User: The target is CB1 cannabinoid receptor-interacting protein 1 from Pterygota: MGADGHFRVTLSLRREPTAGPVYCKMETSARFRQLKTVKLSCEATYRLDISFKPPQILESLSIGGKQVETIERARDGTACAYSAYHSTKGIPASARGHREELPIAMRVLGSGYLTTCLQIKYYRQDDQSHCEWGARLHCIELDCSSVEGRLVTVDRETYRKLGIES

The starting design is an 83-residue minibinder: SSGLSEAELRAEMMRNLKLVIELDKTKSEEEIVAIMLKPIDPKLFEEFFNFAIDVFEDNDIKPSKKMVEVFHRLEDEFSKMLQ

Here is the predicted structure of the unmutated complex.
Amino acid sequence: MGADGHFRVTLSLRREPTAGPVYCKMETSARFRQLKTVKLSCEATYRLDISFKPPQILESLSIGGKQVETIERARDGTACAYSAYHSTKGIPASARGHREELPIAMRVLGSGYLTTCLQIKYYRQDDQSHCEWGARLHCIELDCSSVEGRLVTVDRETYRKLGIES
Amino acid sequence: SSGLSEAELRAEMMRNLKLVIELDKTKSEEEIVAIMLKPIDPKLFEEFFNFAIDVFEDNDIKPSKKMVEVFHRLEDEFSKMLQ
């Protein structure tokens, strides 16, 4: 557990197998539940990387209500990183004007249960120009607090976009 | 801060979108980027980009590969201006 029960979770997505970028869009009205939409392709595999600063122990992860295996990739005194995979096989493309929810839930040892939800639009394989038309998403940062070791609240969510390669 | 209404802003964005669509027919990616840097306020580019995405998706119009790259390049250029 971080100092005073605070830690940062960083979520990043890459499209497999090429580690390709994932794109996002700012919604400019209250048309949807969230102001940010992540664009994903149907019939694709995405690698989700999850990092914690300071280091935490990730006991379990679910994506879209499905518990998934996690792989610890790195750990030192300042941070740790895990990976998991999300498949969009069998997920239908989103209808025009619709967005979907992708719940992500984590059990963090000593801190409790953390839930967050991504807003997604799913694109057909033959519609990749739309899927790739948006800001390149670097990561989503979650500033978190643990309440009595039982529940993790997300105090701030920040979408970090890839800037110019500078 | 200028007093542009929501309707006036949308009309400006529609004019700019129509311009980039027309330029896409005959101009290179580099030419379109150079031209579009002039009429678009850097502070409003993200809103313009999101507007363009909505117009194309709501009307079932696919952007060309050139159009996709033009907007990515414009995003890069405007980001530099705002640093």
């Amino acid at each position: 557990m971080g100092a005073d029960g605070h830690f940062r979770v960083t979520l990043s997505l890459r499209r497999e197998p090429t580690a390709g970028p994932v794109y996002c869009k700012m919604e400019t009205s209250a048309r949807f539940r969230q102001l940010k939409t992540v664009k994903l392709s149907c019939e694709a595999t995405y690698r989700l990387d999850i990092s914690f600063k300071p280091p935490q122990i990730l006991e379990s992860l679910s994506i879209g209500g499905k518990q998934v295996e996690t792989i610890e990739r790195a750990r030192d005194g300042t941070a740790c990183a895990y990976s998991a995979y999300h498949s969009t096989k069998g997920i239908p493309a989103s209808a025009r004007g619709h967005r979907e929810e992708l719940p992500i839930a984590m059990r963090v040892l000593g801190s409790g249960y953390l839930t967050t939800c991504l807003q997604i639009k799913y694109y057909r394989q033959d519609d990749q120009s739309h899927c790739e038309w948006g800001a390149r998403l670097h990561c989503i940062e979650l500033d978190c607090s643990s309440v009595e070791g039982r529940l993790v609240t997300v105090d701030r969510e920040t979408y970090r976009k890839l800037g110019i390669e500078s | 801060s200028s007093g542009l209404s929501e309707a006036e802003l949308r009309a400006e964005m529609m004019r700019n979108l129509k311009l980039v669509i027309e330029l896409d027919k005959t101009k290179s990616e580099e030419e379109i980027v150079a031209i579009m840097l002039k009429p678009i306020d850097p502070k409003l580019f993200e809103e313009f980009f999101n507007f363009a995405i909505d117009v194309f998706e709501d009307n079932d119009i696919k952007p060309s590969k050139k159009m996709v790259e033009v907007f990515h390049r414009l995003e890069d250029e405007f980001s530099k201006m705002l640093q």

Where do they meet?

Model: Binder helices 3 and 4 and their connecting loop surround target W133. Nearby, binder E46, D54, E57 and D76 form salt bridges with target K161, K25, K39 and R136, respectively. All structures and outcomes here come from computation rather than experiment.

User: With that design as the current lead, do the mutations E57M, D58F and K62M strengthen binding?

Model: No, predicted binding gets far weaker, and the mutant cannot be placed reliably. Methionine cannot reproduce the salt bridge from E57, on helix 3, to target K39, which may contribute.

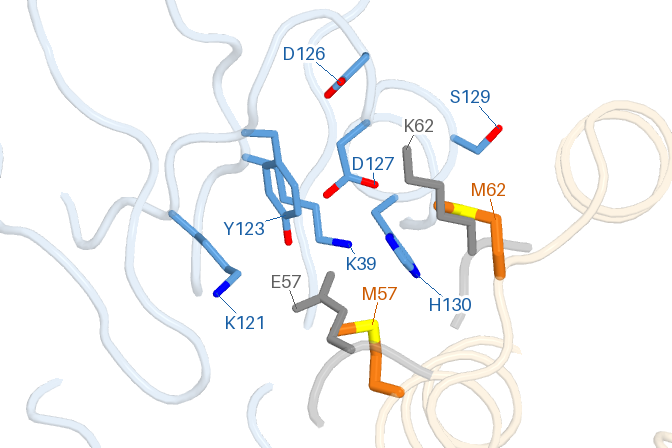
E57M and K62M near target K39, Y123 and H130, with old side chains gray, new ones orange and target residues blue. Here and below, any dashes link polar atoms that lie close in one sampled model; the discussion ignores those that don't recur across predictions.

User: Is the E46H, F56L, D76E mutant a stronger or weaker binder than the current lead?

Model: A far weaker one, by prediction. The salt bridges to target K161 and R136 disappear. On helix 3, L56 still meets target W133, but without an aromatic ring.

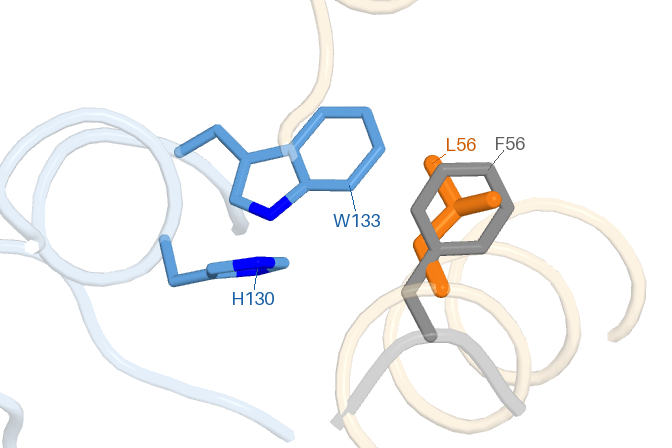
F56L beside target H130 and W133.

User: Would I53T, D54E and V68T tighten the grip?

Model: No, the predicted grip is far weaker, with no dependable placement. I53 and V68, on opposite helices, both touch target W133 in the lead, so polar threonines may suit that greasy contact poorly.

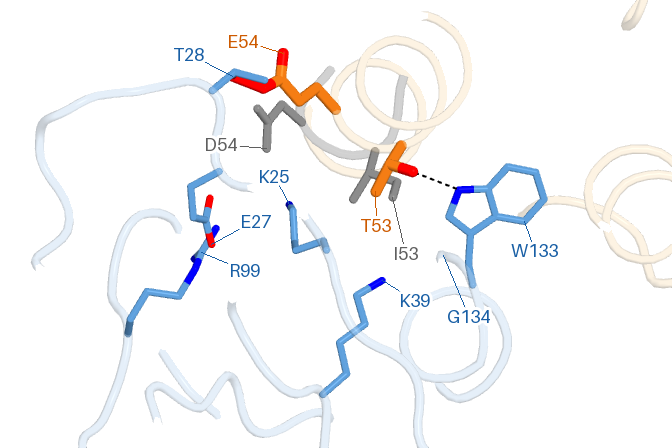
I53T and D54E near target K25, E27 and W133.

User: If the binder carried E46A, F71M and D76E, would binding get stronger?

Model: No, it is expected to weaken. On helix 4, M71 keeps contact with target W133, but the K161 and R136 bridges vanish again. E76 retains its charge, suggesting that length matters too.

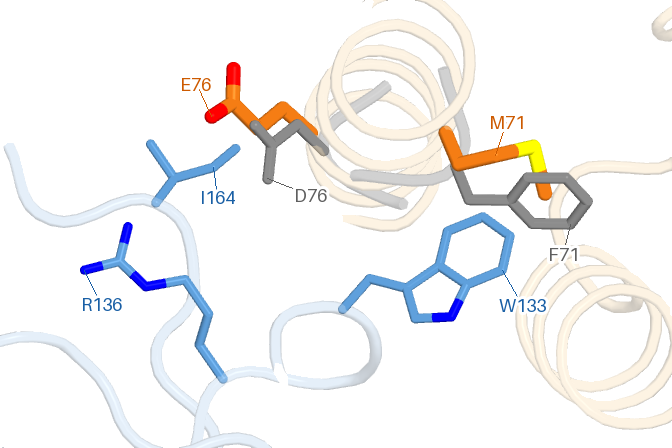
F71M and D76E with target W133, R136 and I164.

User: Predict how I53V, E75V and D76W affect complex formation.

Model: It is predicted to be strongly disfavoured. The shorter V53 keeps target W133 but loses K25. On helix 4, V75 trades target A135 for G163 and I164, while uncharged W76 gives up R136.

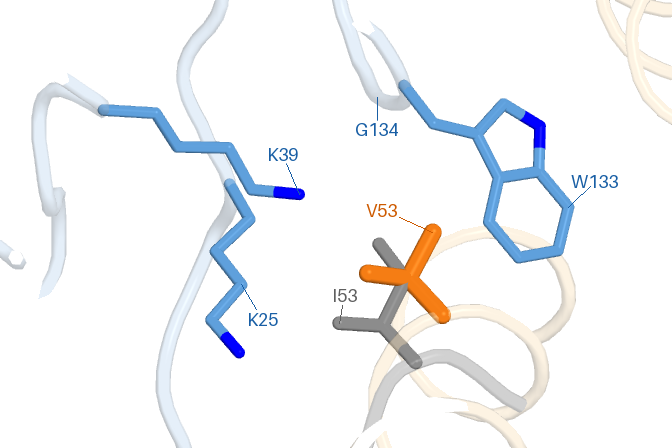
I53V near target K25 and W133.

User: Do A52M, F56L and K62I improve binding?

Model: No, modelled binding falls sharply. M52 and L56 still touch target W133. In the loop, I62 meets target S129, but loses lysine's contact with H130 and hydrogen bond to the D126 backbone, possibly loosening that edge.

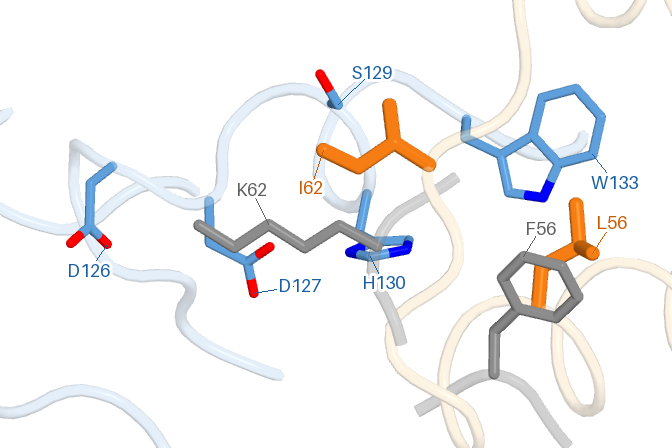
K62I and F56L with target D126, H130 and W133.

User: Is the F49L, F56V, E77I mutant stronger or weaker?

Model: Much weaker, in the prediction. On helix 3, L49 and V56 keep their target partners, and position 77 stays outside the interface. Smaller side chains may cover target W133 less well, though the contacts leave the drop largely unexplained.

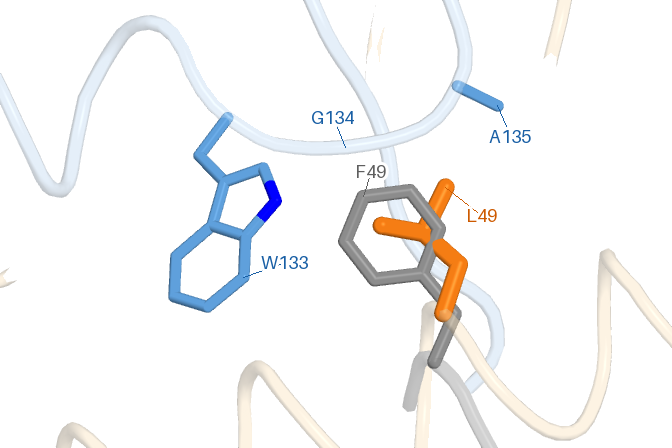
F49L beside target W133 and G134.

User: Would N50Q, E57N and D76L strengthen the grip?

Model: No, the computed grip weakens greatly. Q50 keeps the hydrogen bond to the target M26 backbone, but neutral N57 and L76 lose their salt bridges. Binder D54 also parts from target K25, so charge pairing suffers widely.

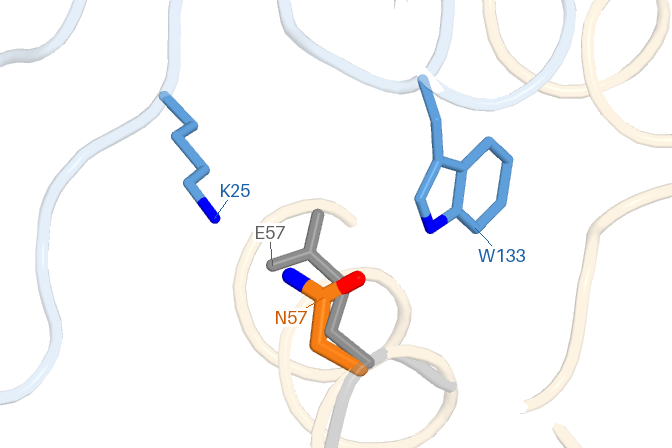
E57N near target K25 and W133, with the old binder laid onto the new pose.

User: With F49Y, K62G and S79A, would binding get stronger?

Model: No, it is predicted to weaken greatly. Y49 adds a hydrogen bond to the target G134 backbone, but G62 loses the bond to D126, and A79 lets go of I164. Glycine may also make the loop floppier.

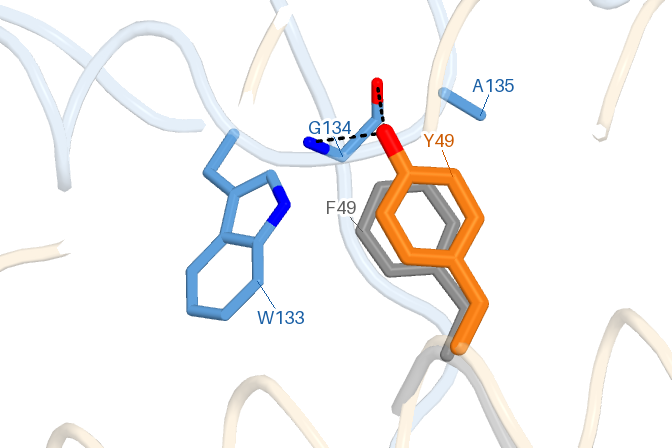
F49Y beside target W133 and G134.

User: What do E46Q, D58I and V68I do to complex formation?

Model: It is predicted to be disfavoured. I58 preserves a backbone hydrogen bond to target R96, and I68 still meets S129 and W133. Neutral Q46 only grazes target K161, while binder E57 switches from target K39 to K121. No single cause stands out.

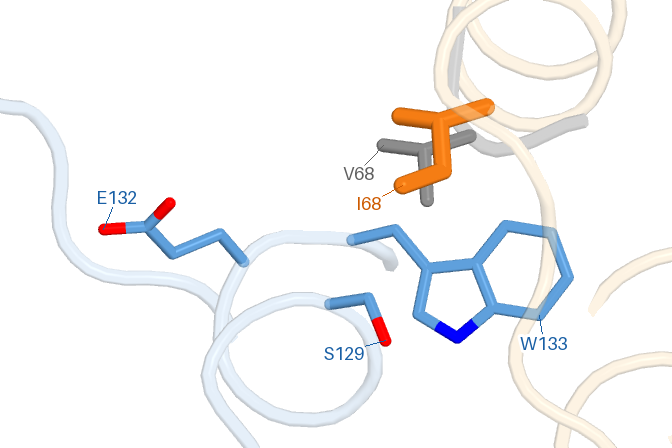
V68I with target S129 and W133.

User: Do D60N, P63G and D76L strengthen binding?

Model: No, predicted binding gets much weaker. Position 60 is marginal either way. P63 nestles against target S129, H130 and W133, whereas G63 only brushes W133, so proline's ring probably braces the loop. L76 trades target R136 for I164 and E165.

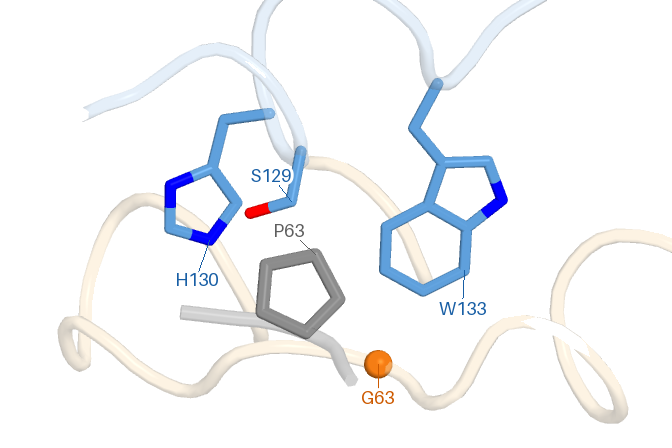
P63G near target S129, H130 and W133.

User: Which describes the E46D, I53A, F56Y mutant, stronger or weaker?

Model: Weaker, as modelled. D46 keeps the bridge to target K161, and Y56 stays against W133. Little A53 no longer reaches target K25, a plausible cost.

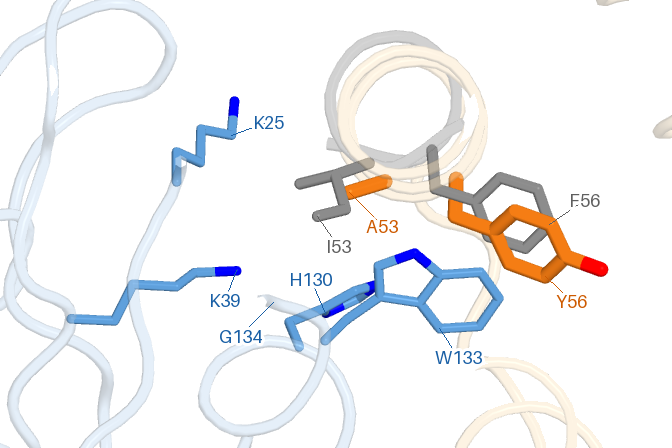
I53A and F56Y near target K25 and W133.

User: Would F49P, D54T and E75D firm up the grip?

Model: No, the predicted grip weakens. P49 leaves target W133 and G134 and may distort helix 3. T54 offers target K25 a hydrogen bond instead of a salt bridge. D75 pairs with target K161, while binder E46 loses it.

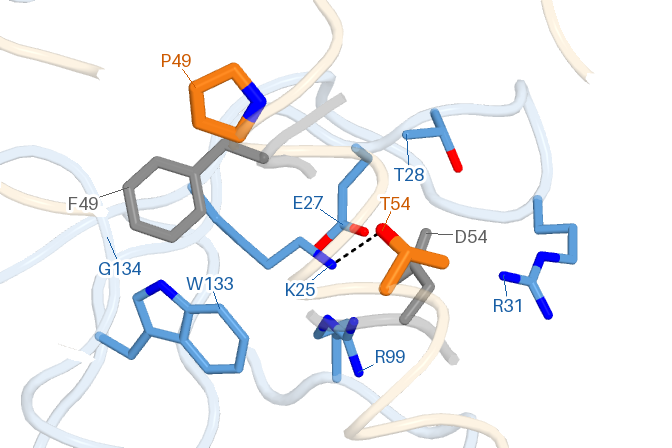
D54T and F49P near target K25, W133 and G134.

User: If the binder carried N50Y, E57Y and I61Y, would it bind more strongly?

Model: No, expected binding is far weaker, with no trustworthy arrangement. In the lead, these positions hydrogen-bond to target M26, Y123 and H130, respectively. Bulky tyrosines may crowd them, besides removing E57's charge.

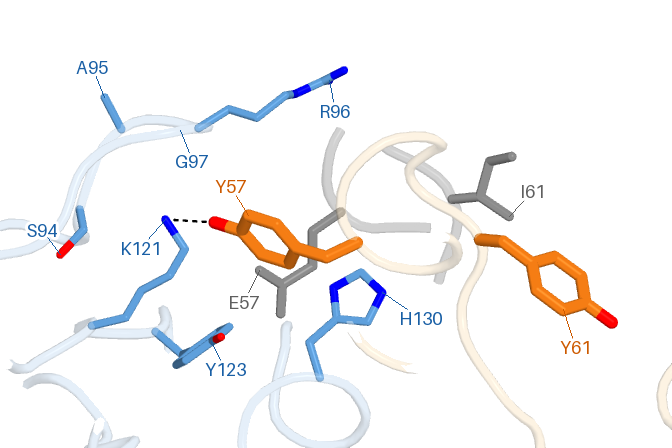
E57Y and I61Y near target R96, Y123 and H130.

User: Predict the effect of K62T, V68L and F71I on complex formation.

Model: It is predicted to be heavily disfavoured. Short T62 loses the hydrogen bond to target D126. L68 shifts from target S129 to E132, and both it and I71 still touch W133, so merely touching that ring seems insufficient.

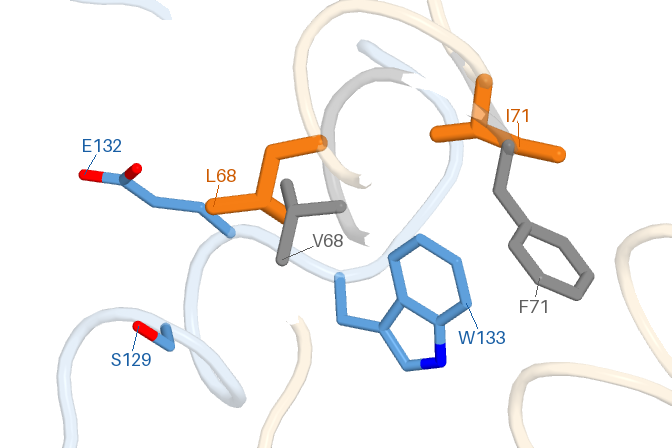
V68L and F71I with target S129, E132 and W133.

User: Do E47V, A52S and S79M strengthen binding?

Model: Yes, predicted binding strengthens, and this mutant becomes the current lead. V47 lies outside the interface, and S52 keeps alanine's contact with target W133. On helix 4, M79 meets target G163 rather than I164. Its longer, nonpolar side chain may help, but these mutations cannot be credited separately.

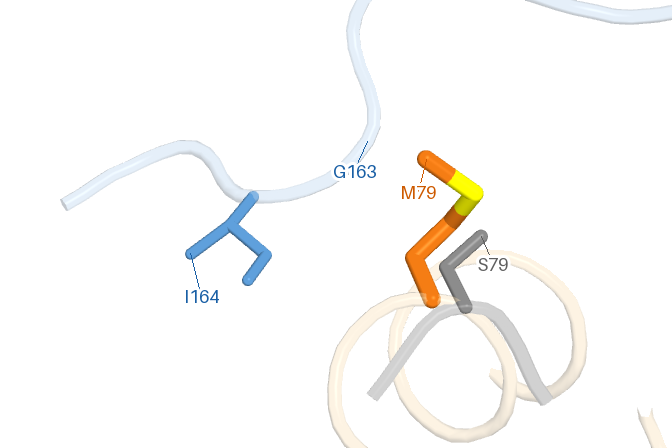
S79M near target G163 and I164.

User: Is the F49M, I53M, E75D mutant stronger or weaker than that lead?

Model: Stronger, by prediction, so these mutations carry forward too. M49 keeps target G134 but leaves W133, while flexible M53 spans K25, W133 and G134. D75 trades target A135 for a bridge to K161. Binder E57 moves from target K39 and Y123 to R99, K121 and the G97 backbone. The repacking may matter, since E75D also appears in a mutant predicted weaker.

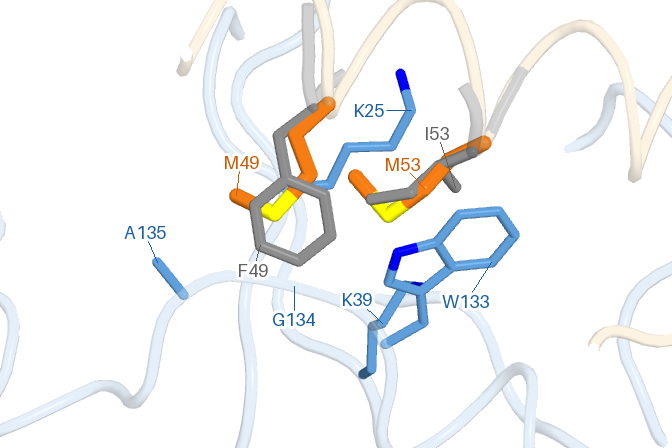
I53M and F49M near target K25, W133 and G134.

User: Which design is best overall?

Model: That one, combining E47V, F49M, A52S, I53M, E75D and S79M. Its interface is confidently modelled, and its predicted binding far exceeds the starting design's.

Its sequence is: SSGLSEAELRAEMMRNLKLVIELDKTKSEEEIVAIMLKPIDPKLFEVFMNFSMDVFEDNDIKPSKKMVEVFHRLDDEFMKMLQ

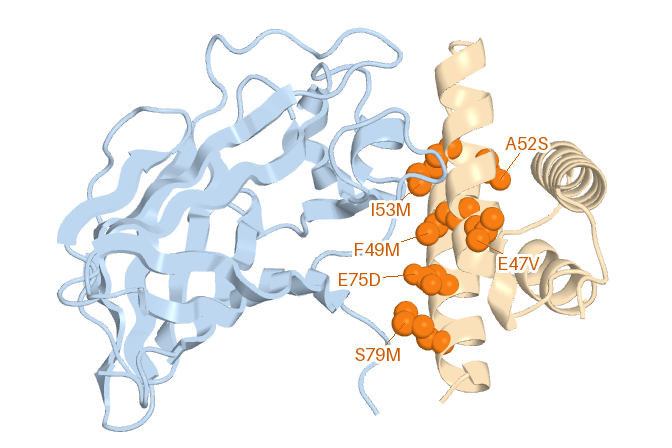
The final complex, with the target pale blue, the binder pale orange and side chains differing from the start as orange spheres.

User: What does this target want from a binder?

Model: The predictions favour a largely nonpolar cradle for target W133: aromatic F56 and F71, compact V68, rigid P63, small S52 and long M53, with M49 against target G134. Around it, they favour acidic binder residues facing basic target ones: D54 for K25, E57 for R99 and K121, D75 for K161 and D76 for R136. Binder N50 and K62 hydrogen-bond to the target backbone, and M79 lies against target K161 and G163.

They disfavour shrinking binder positions 53 or 56, removing the charge at 54 or 57, replacing K62 or D76, and putting glycine in the loop or proline at 49. Since every mutant combines several mutations, each single-position preference remains an inference.